Our target was an SRPBCC family protein from leotiomyceta.

Target sequence: MVLEVISSVTEIVNVPIGEVWAVISSFGCERLWFPDMKSVDLKGYGIGSVRTYVFHEPGRIAWERLDYVDVENHVVRFAVFRNDLLTESVGTMKLKALDEGRTAFTWTAEVDLPEGLTKAQLQKELDPMFRGLIHAVAEAVKT

Starting binder: SIRVLVTLYFVAFFWLFFGPSEELIREGFEVLKDEYGFESVEDLRRFLREKGPEAFRKAREALR

Predicted structure:
């Protein structure tokens, strides 16, 4: 398995870094901000814990394993997988304070890209999705 | 064909892990419809709901 970075989106949000971090580090609470999410079940604690996401879209279920957390540098890394499908993608969220009220939020996807697919094709779909998710997190802070 | 396999992988990948855009669904429908007998994008969405994981696994294996 060879993971390649295929998307890395940075958005500036008008939210203090500690508040953004509180949302993204609250593993199991993604229903509060993640679009179309019906429920989240969390198994385990800390590194190696698994979140099971059920969406309102019938039959759509996803699993994420928490692989890395760096509280000092505001980094979270998780593997996206499905039972016997092995890990197909790794996501990384990283925050950097620009000042007291603004945060640079970077969402990066690494994918084991098979022959015949291009990075540009996946990136075209992923970039707007990640921009939307970043702003969904920022909106959840304000509520 | 390789085009069909790549398209199936791409559409199923996004359906399983991210949620595909409407554009991706429409483009996938046009490529896949003759092979799978889809008459509308709704047929493709139903296929993904019922067979998405299996379709993804088969396409991934065929492309490796």
């Amino acid at each position: 398995m060879v993971l390649e970075v295929i998307s890395s989106v940075t958005e500036i949000v008008n939210v203090p870094i500690g508040e953004v971090w509180a949302v993204i580090s609250s593993f199991g609470c993604e229903r509060l901000w993640f679009p179309d999410m019906k429920s989240v079940d969390l198994k385990g604690y800390g590194i190696g814990s698994v979140r099971t996401y059920v969406f309102h879209e019938p039959g759509r279920i996803a699993w994420e394993r928490l692989d890395y957390v760096d509280v000092e540098n505001h980094v979270v890394r998780f593997a996206v997988f499905r039972n016997d499908l092995l890990t197909e993608s790794v996501g990384t969220m990283k925050l950097k304070a620009l000042d007291e009220g603004r945060t640079a939020f970077t969402w990066t996807a690494e994918v084991d890209l098979p022959e015949g697919l291009t990075k540009a094709q996946l990136q075209k779909e992923l970039d707007p999705m990640f921009r939307g998710l970043i702003h969904a997190v920022a909106e959840a802070v304000k509520t | 064909s390789i085009r069909v396999l790549v398209t199936l992988y791409f559409v199923a990948f996004f359906w399983l892990f991210f949620g595909p855009s409407e554009e991706l669904i429409r483009e996938g429908f046009e490529v896949l419809k003759d092979e799978y007998g889809f008459e509308s994008v709704e047929d493709l969405r139903r296929f993904l709901r019922e067979k998405g994981p299996e379709a993804f696994r088969k396409a991934r294996e065929a492309l490796r």

Every structure and binding outcome here was computed, and none was measured.

## Candidate 1: F14M

We began in the binder's first helix, where Phe14 lay against the target's Leu122, Glu125, Leu126 and Met129. The F14M mutation was predicted to help binding, and this candidate became the reference, our best design so far. Met14 kept only Glu125 and Leu126, while binder Phe10 also reached Glu125. A flexible chain may have fitted this target helix better than a rigid ring.

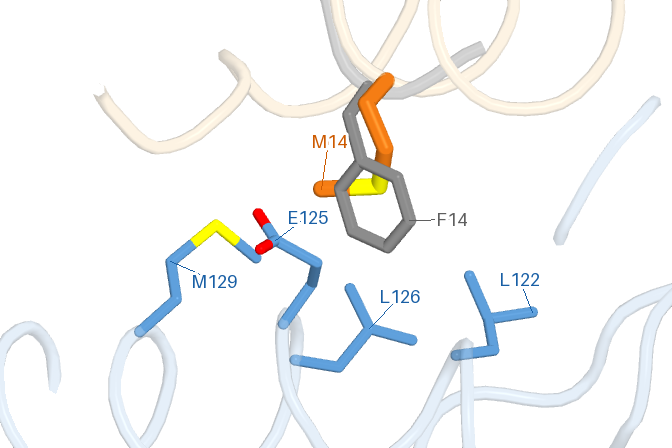
F14M, with the old side chain gray, the new one orange, and target Leu122, Glu125, Leu126 and Met129 blue. Here and below, any dashes link polar atoms that lie close in one sampled model; only those that persist from model to model count as bonds in the text.

## Candidate 2: F56Y

In the binder's third helix, Phe56 touched target Leu85 and Glu88. Were the binder to take on F56Y, we would expect essentially unchanged binding, so the reference stood. Tyr56 kept those contacts and hydrogen-bonded to Glu88, a gain perhaps offset by losses elsewhere, including binder Glu23's salt bridge to target Lys124.

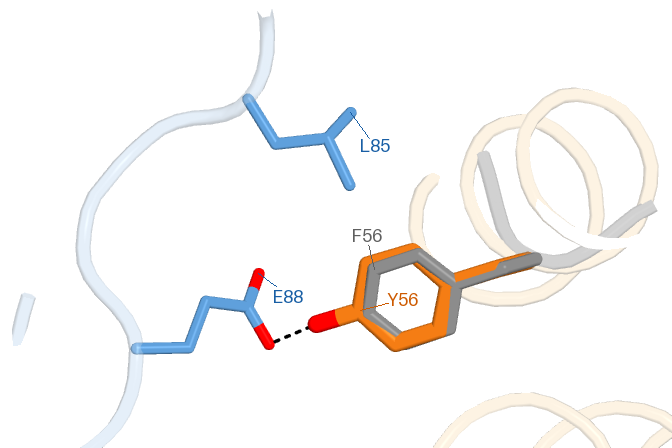
F56Y beside target Leu85 and Glu88.

## Candidate 3: W15F and F18Y

Binder Trp15 rested on target Gly59 and Arg60, and binder Phe18 on Leu126, Met129 and Phe130; both made backbone hydrogen bonds to that arginine. In the modelled complex, the W15F and F18Y variant bound more favorably than the reference, and replaced it. Phe15 only grazed the target, while Tyr18 kept the old contacts and hydrogen-bonded to target Ser89. That bond plausibly helped, though neither mutation was tested alone.

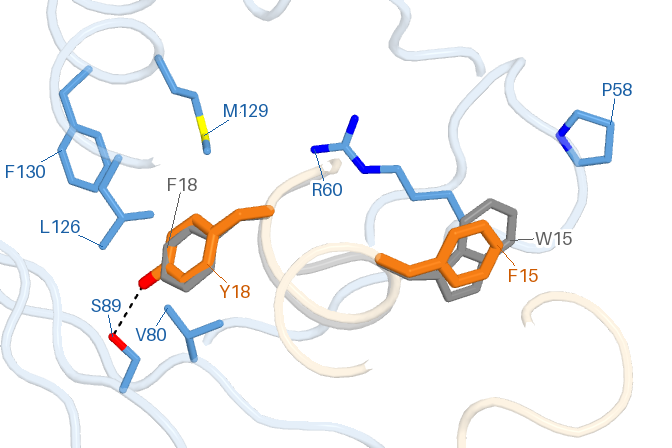
W15F and F18Y with target Arg60, Ser89, Leu126, Met129 and Phe130.

## Candidate 4: L16A and F17L

Binder Leu16 brushed target Ile61 and Arg82, while its neighbor Phe17 covered Val80, Phe81, Arg82 and Glu88 on the target's strands. The predicted outcome of L16A with F17L was a less stable complex. Ala16 met Arg82, but Leu17 made only faint contact, and binder Tyr18 lost its hydrogen bonds. Removing the ring may have unsettled this end of the helix.

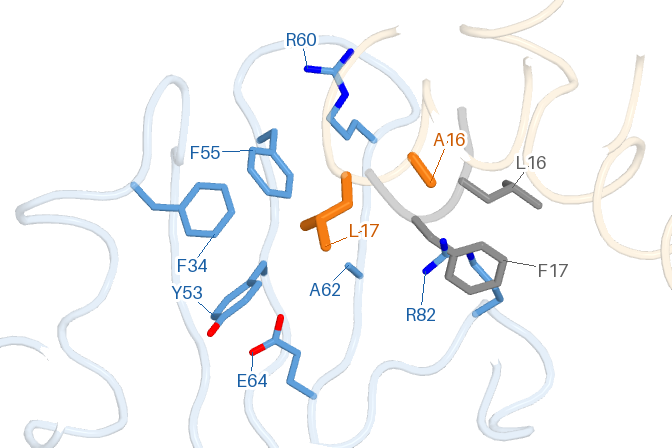
L16A and F17L near target Phe55, Arg60, Ala62 and Arg82.

## Candidate 5: Y9A and F13Y

Earlier in that helix, binder Tyr9 sat on target Pro114 and Leu117, and binder Phe13 on Val111 and Leu122. Together, Y9A and F13Y were predicted to hurt binding badly. No reliable pose emerged, so contacts could not tell us whether the lost ring or the added hydroxyl mattered more.

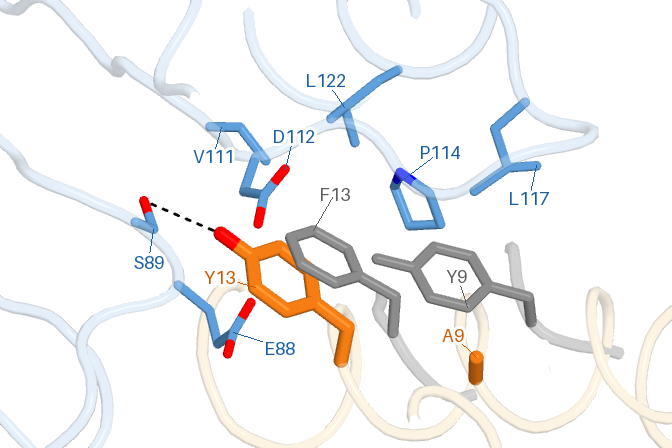
Y9A and F13Y with target Val111, Pro114, Leu117 and Leu122.

## Candidate 6: F56R

In the reference, binder Phe56 leaned on target Glu88. Were it to undergo F56R, the expected result would be a large loss of binding. The binder could not be placed with confidence. Arginine can pair with glutamate, but the ring's packing apparently mattered more.

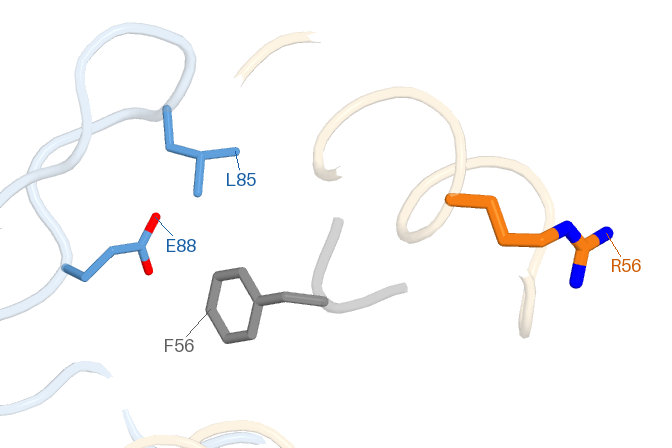
F56R laid onto the earlier design's pose, beside target Leu85 and Glu88.

## Candidate 7: F17Y and F56N

Binder Phe17 and Phe56 both met target Glu88, with Phe17 also spanning Val80 to Arg82. In the predictions, the F17Y and F56N variant bound far less favorably than the reference. Its placement was uncertain. Either mutation may have put a polar group where nonpolar packing was needed.

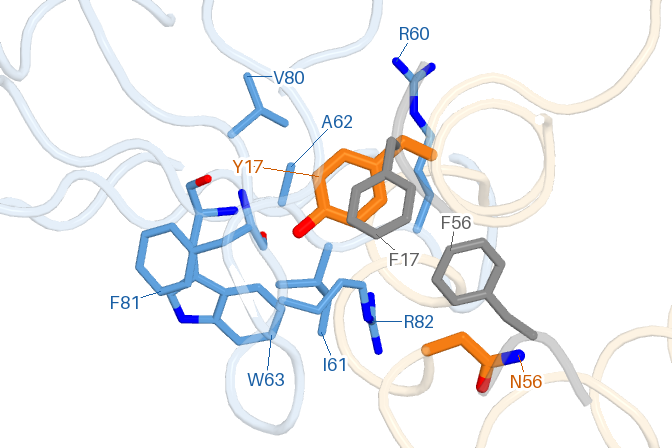
F17Y and F56N laid onto the earlier design's pose, near target Val80, Phe81 and Arg82.

## Candidate 8: M14I and R49K

Binder Met14 touched target Glu125 and Leu126, while Arg49, in the binder's third helix, lay on target Pro58 and formed a salt bridge with Glu57. The computed outcome of M14I with R49K was a strongly destabilized complex. Without a trustworthy pose, we could not separate isoleucine's branching from lysine's shorter reach as possible causes.

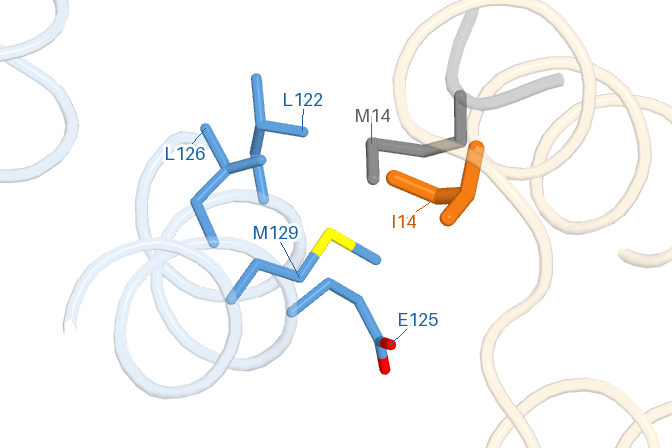
M14I with target Leu122, Glu125, Leu126 and Met129.

## Candidate 9: M14F

Next, binder Met14, still against target Glu125 and Leu126, reverted to phenylalanine. The M14F mutation was predicted to hurt binding. The ring regained target Leu122 and Met129, but binder Val6, Phe10 and Leu63 lost contacts. As in the first candidate, more packing here seemed to cost fit elsewhere.

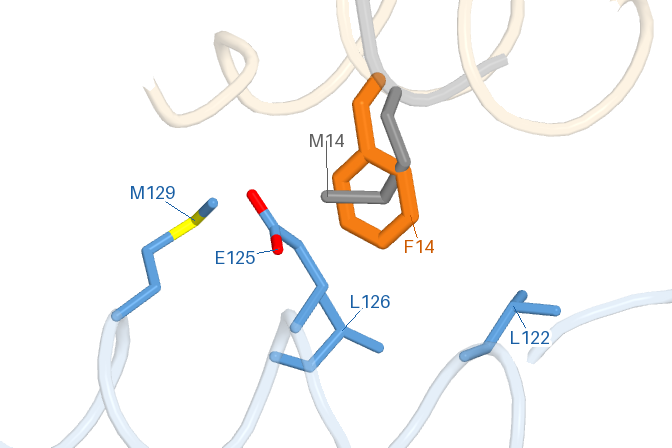
M14F against target Leu122, Glu125, Leu126 and Met129.

## Candidate 10: F10I

One helical turn away, binder Phe10 contacted target Leu117, Gln121, Leu122 and Glu125. Were the binder to adopt F10I, the predictions said, binding would improve, and this became the reference. Ile10 kept just Leu117 and Gln121, and binder Ser21 lost its hydrogen bonds to Glu125. However, binder Leu63 gained packing and a backbone hydrogen bond with target Gly116, suggesting that the smaller side chain let the binder settle against that loop.

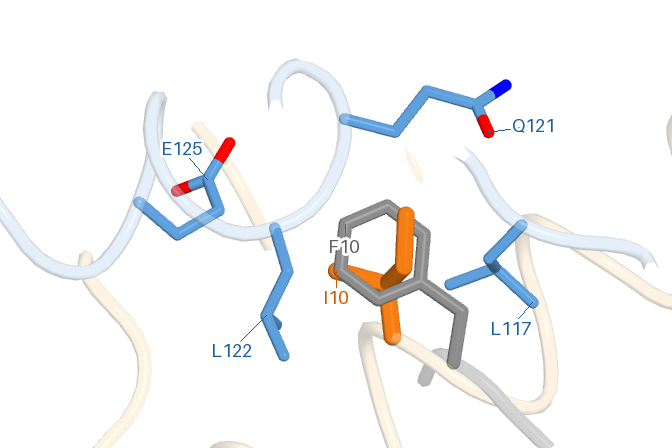
F10I with target Leu117, Gln121, Leu122 and Glu125.

## Candidate 11: M14I

Binder Met14, resting on target Glu125 and Leu126, now became isoleucine with no accompanying mutation. In the modelled complex, the M14I variant bound far less favorably than the reference. Ile14 kept those contacts and added target Met129, while binder Tyr18 lost its packing on target Ser89. These shifts hardly explained so large a drop; perhaps branching near the backbone fitted poorly.

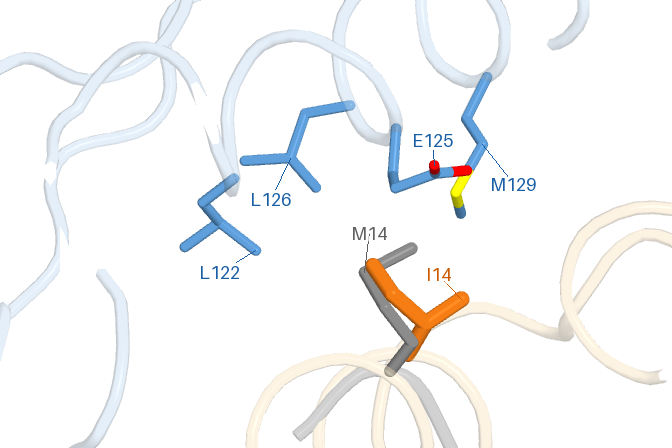
M14I beside target Leu122, Glu125, Leu126 and Met129.

## Candidate 12: F17M

Binder Phe17 lay across target Val80, Phe81, Arg82 and Glu88. The predicted outcome of F17M was a destabilized complex. Met17 held only Val80 and Glu88, and binder Tyr18 and Leu63 lost contacts too. A flat ring probably covered these strands better than a slender chain.

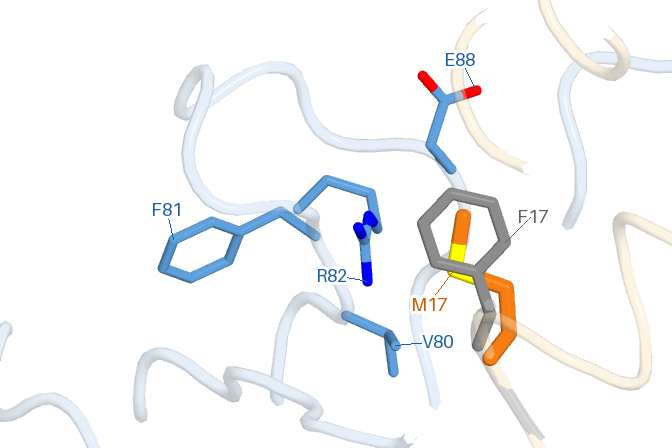
F17M with target Val80, Phe81, Arg82 and Glu88.

## Candidate 13: F13W and F15S

Binder Phe13 nestled against target Val111 and Leu122, while binder Phe15 skimmed the target from Glu57 to Arg60. The F13W and F15S pair was predicted to hurt binding severely. Trp13 additionally reached target Leu126, Ser15 only grazed target Arg60, and binder Tyr18 lost its hold on target Ser89. The larger ring may have displaced the helix, though serine could also have contributed.

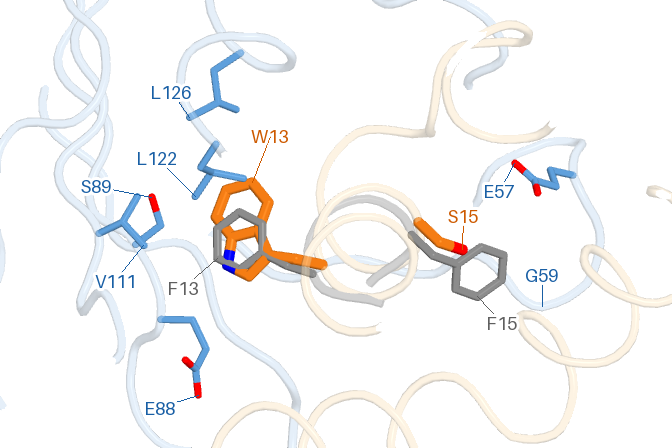
F13W and F15S with target Glu57, Gly59, Val111, Leu122 and Leu126.

## Candidate 14: V6Y and F15N

Early in the first helix, binder Val6 touched target Leu117, while binder Phe15 lightly met target Glu57 through Arg60. Were the binder to take on V6Y and F15N, we would expect much weaker binding. Tyr6 kept Leu117 and hydrogen-bonded to target Gly116's backbone, Asn15 found no steady contact, and binder Leu63 lost its backbone bonds to target Glu115 and Gly116. Tyrosine may have crowded Leu63 off the loop, but its effect was not isolated.

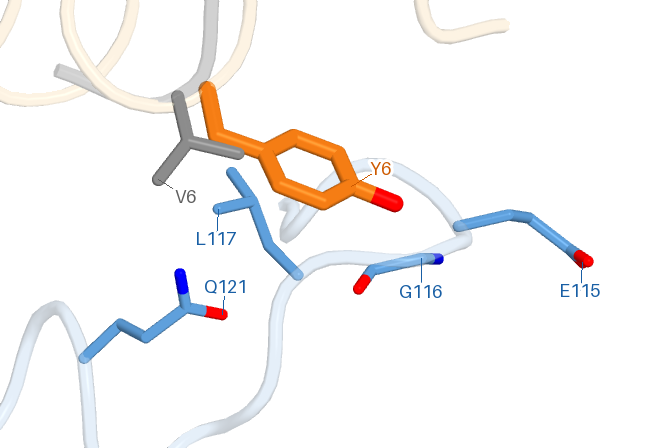
V6Y near target Glu115, Gly116, Leu117 and Gln121.

## Candidate 15: F15Y

Binder Phe15, with its glancing contact along target Glu57 to Arg60, was then mutated alone. In the computed complex, the F15Y variant bound about as favorably as the reference, which we kept. Tyr15 packed against target Arg60 and made a backbone hydrogen bond to it, while binder Tyr18 lost its own, possibly an even trade.

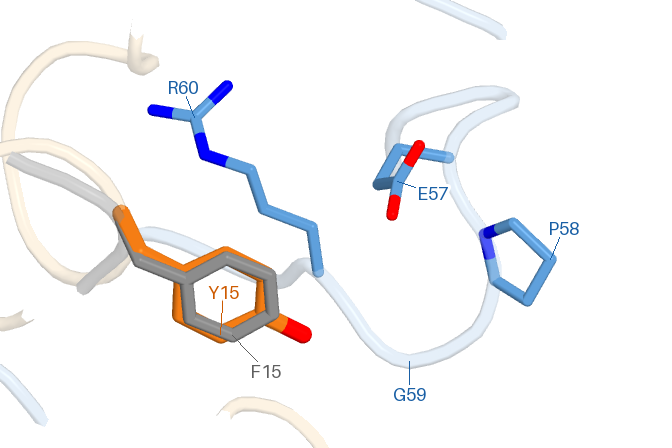
F15Y beside target Glu57, Pro58, Gly59 and Arg60.

## Candidate 16: L16M

Binder Leu16 rested against target Arg82. The predicted outcome of L16M was a complex of similar stability, so leucine stayed. Met16 kept Arg82 and added target Leu85, which suggested that extra reach mattered little here.

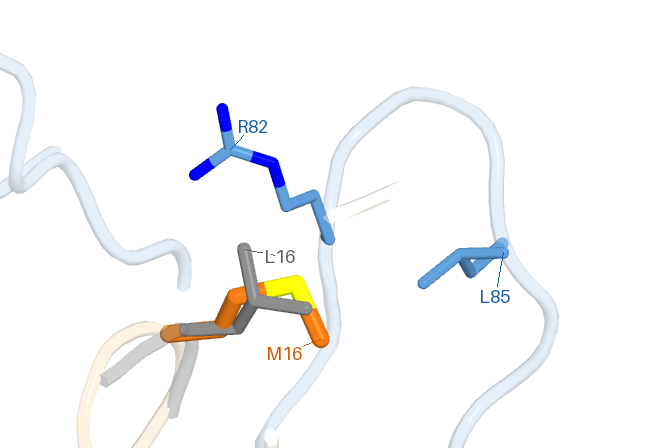
L16M with target Arg82 and Leu85.

## Candidate 17: F56S and R60E

Target Glu88 met both binder Phe56, through packing, and the binder's own Arg60, through a salt bridge. Together, F56S and R60E were predicted to hurt binding greatly. No dependable pose emerged. Losing the ring and setting a negative charge opposite Glu88 were both plausible causes.

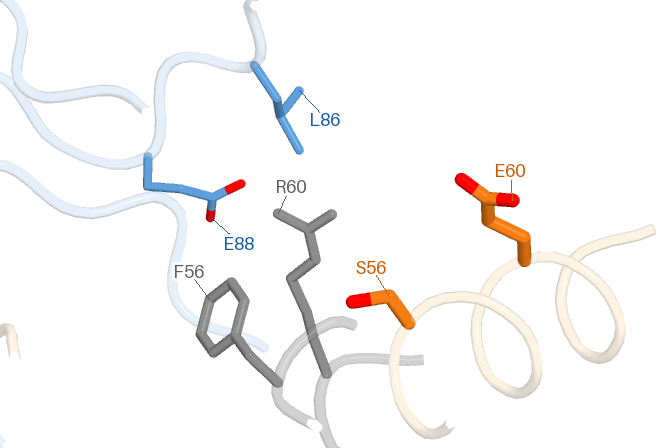
F56S and R60E laid onto the earlier design's pose, near target Leu86 and Glu88.

## What the predictions favored

The best design was candidate 10, carrying F10I, F14M, W15F and F18Y, and it was predicted to bind far better than the starting binder.

Its sequence: SIRVLVTLYIVAFMFLFYGPSEELIREGFEVLKDEYGFESVEDLRRFLREKGPEAFRKAREALR

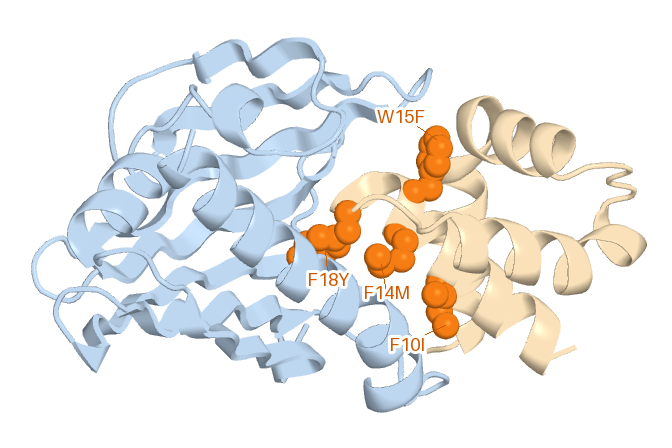
The whole final complex, with the target pale blue, the binder pale orange, and side chains that differ from the start as orange spheres.

So what did this target want? The binder's first helix carried most of the interface. There, the predictions favored compact isoleucine at position 10, flexible, unbranched methionine at 14, and phenylalanine at 17. They also favored Tyr18, within reach of target Ser89, though it arrived only alongside Phe15. Binder Tyr9 and Phe13 supplied further aromatic packing, while position 15 tolerated tyrosine and 16 methionine.

In the binder's third helix, the predictions favored an aromatic ring at 56. The best design also kept binder Arg60 paired with target Glu88, and binder Leu63 against the target loop at Glu115 and Gly116.

The predictions argued against isoleucine or phenylalanine at binder position 14, methionine at 17 and arginine at 56. Less certainly, since these came in pairs, they disfavored extra bulk at 6 or 13, alanine at 9, small polar residues at 15 or 56, and a negative charge at 60.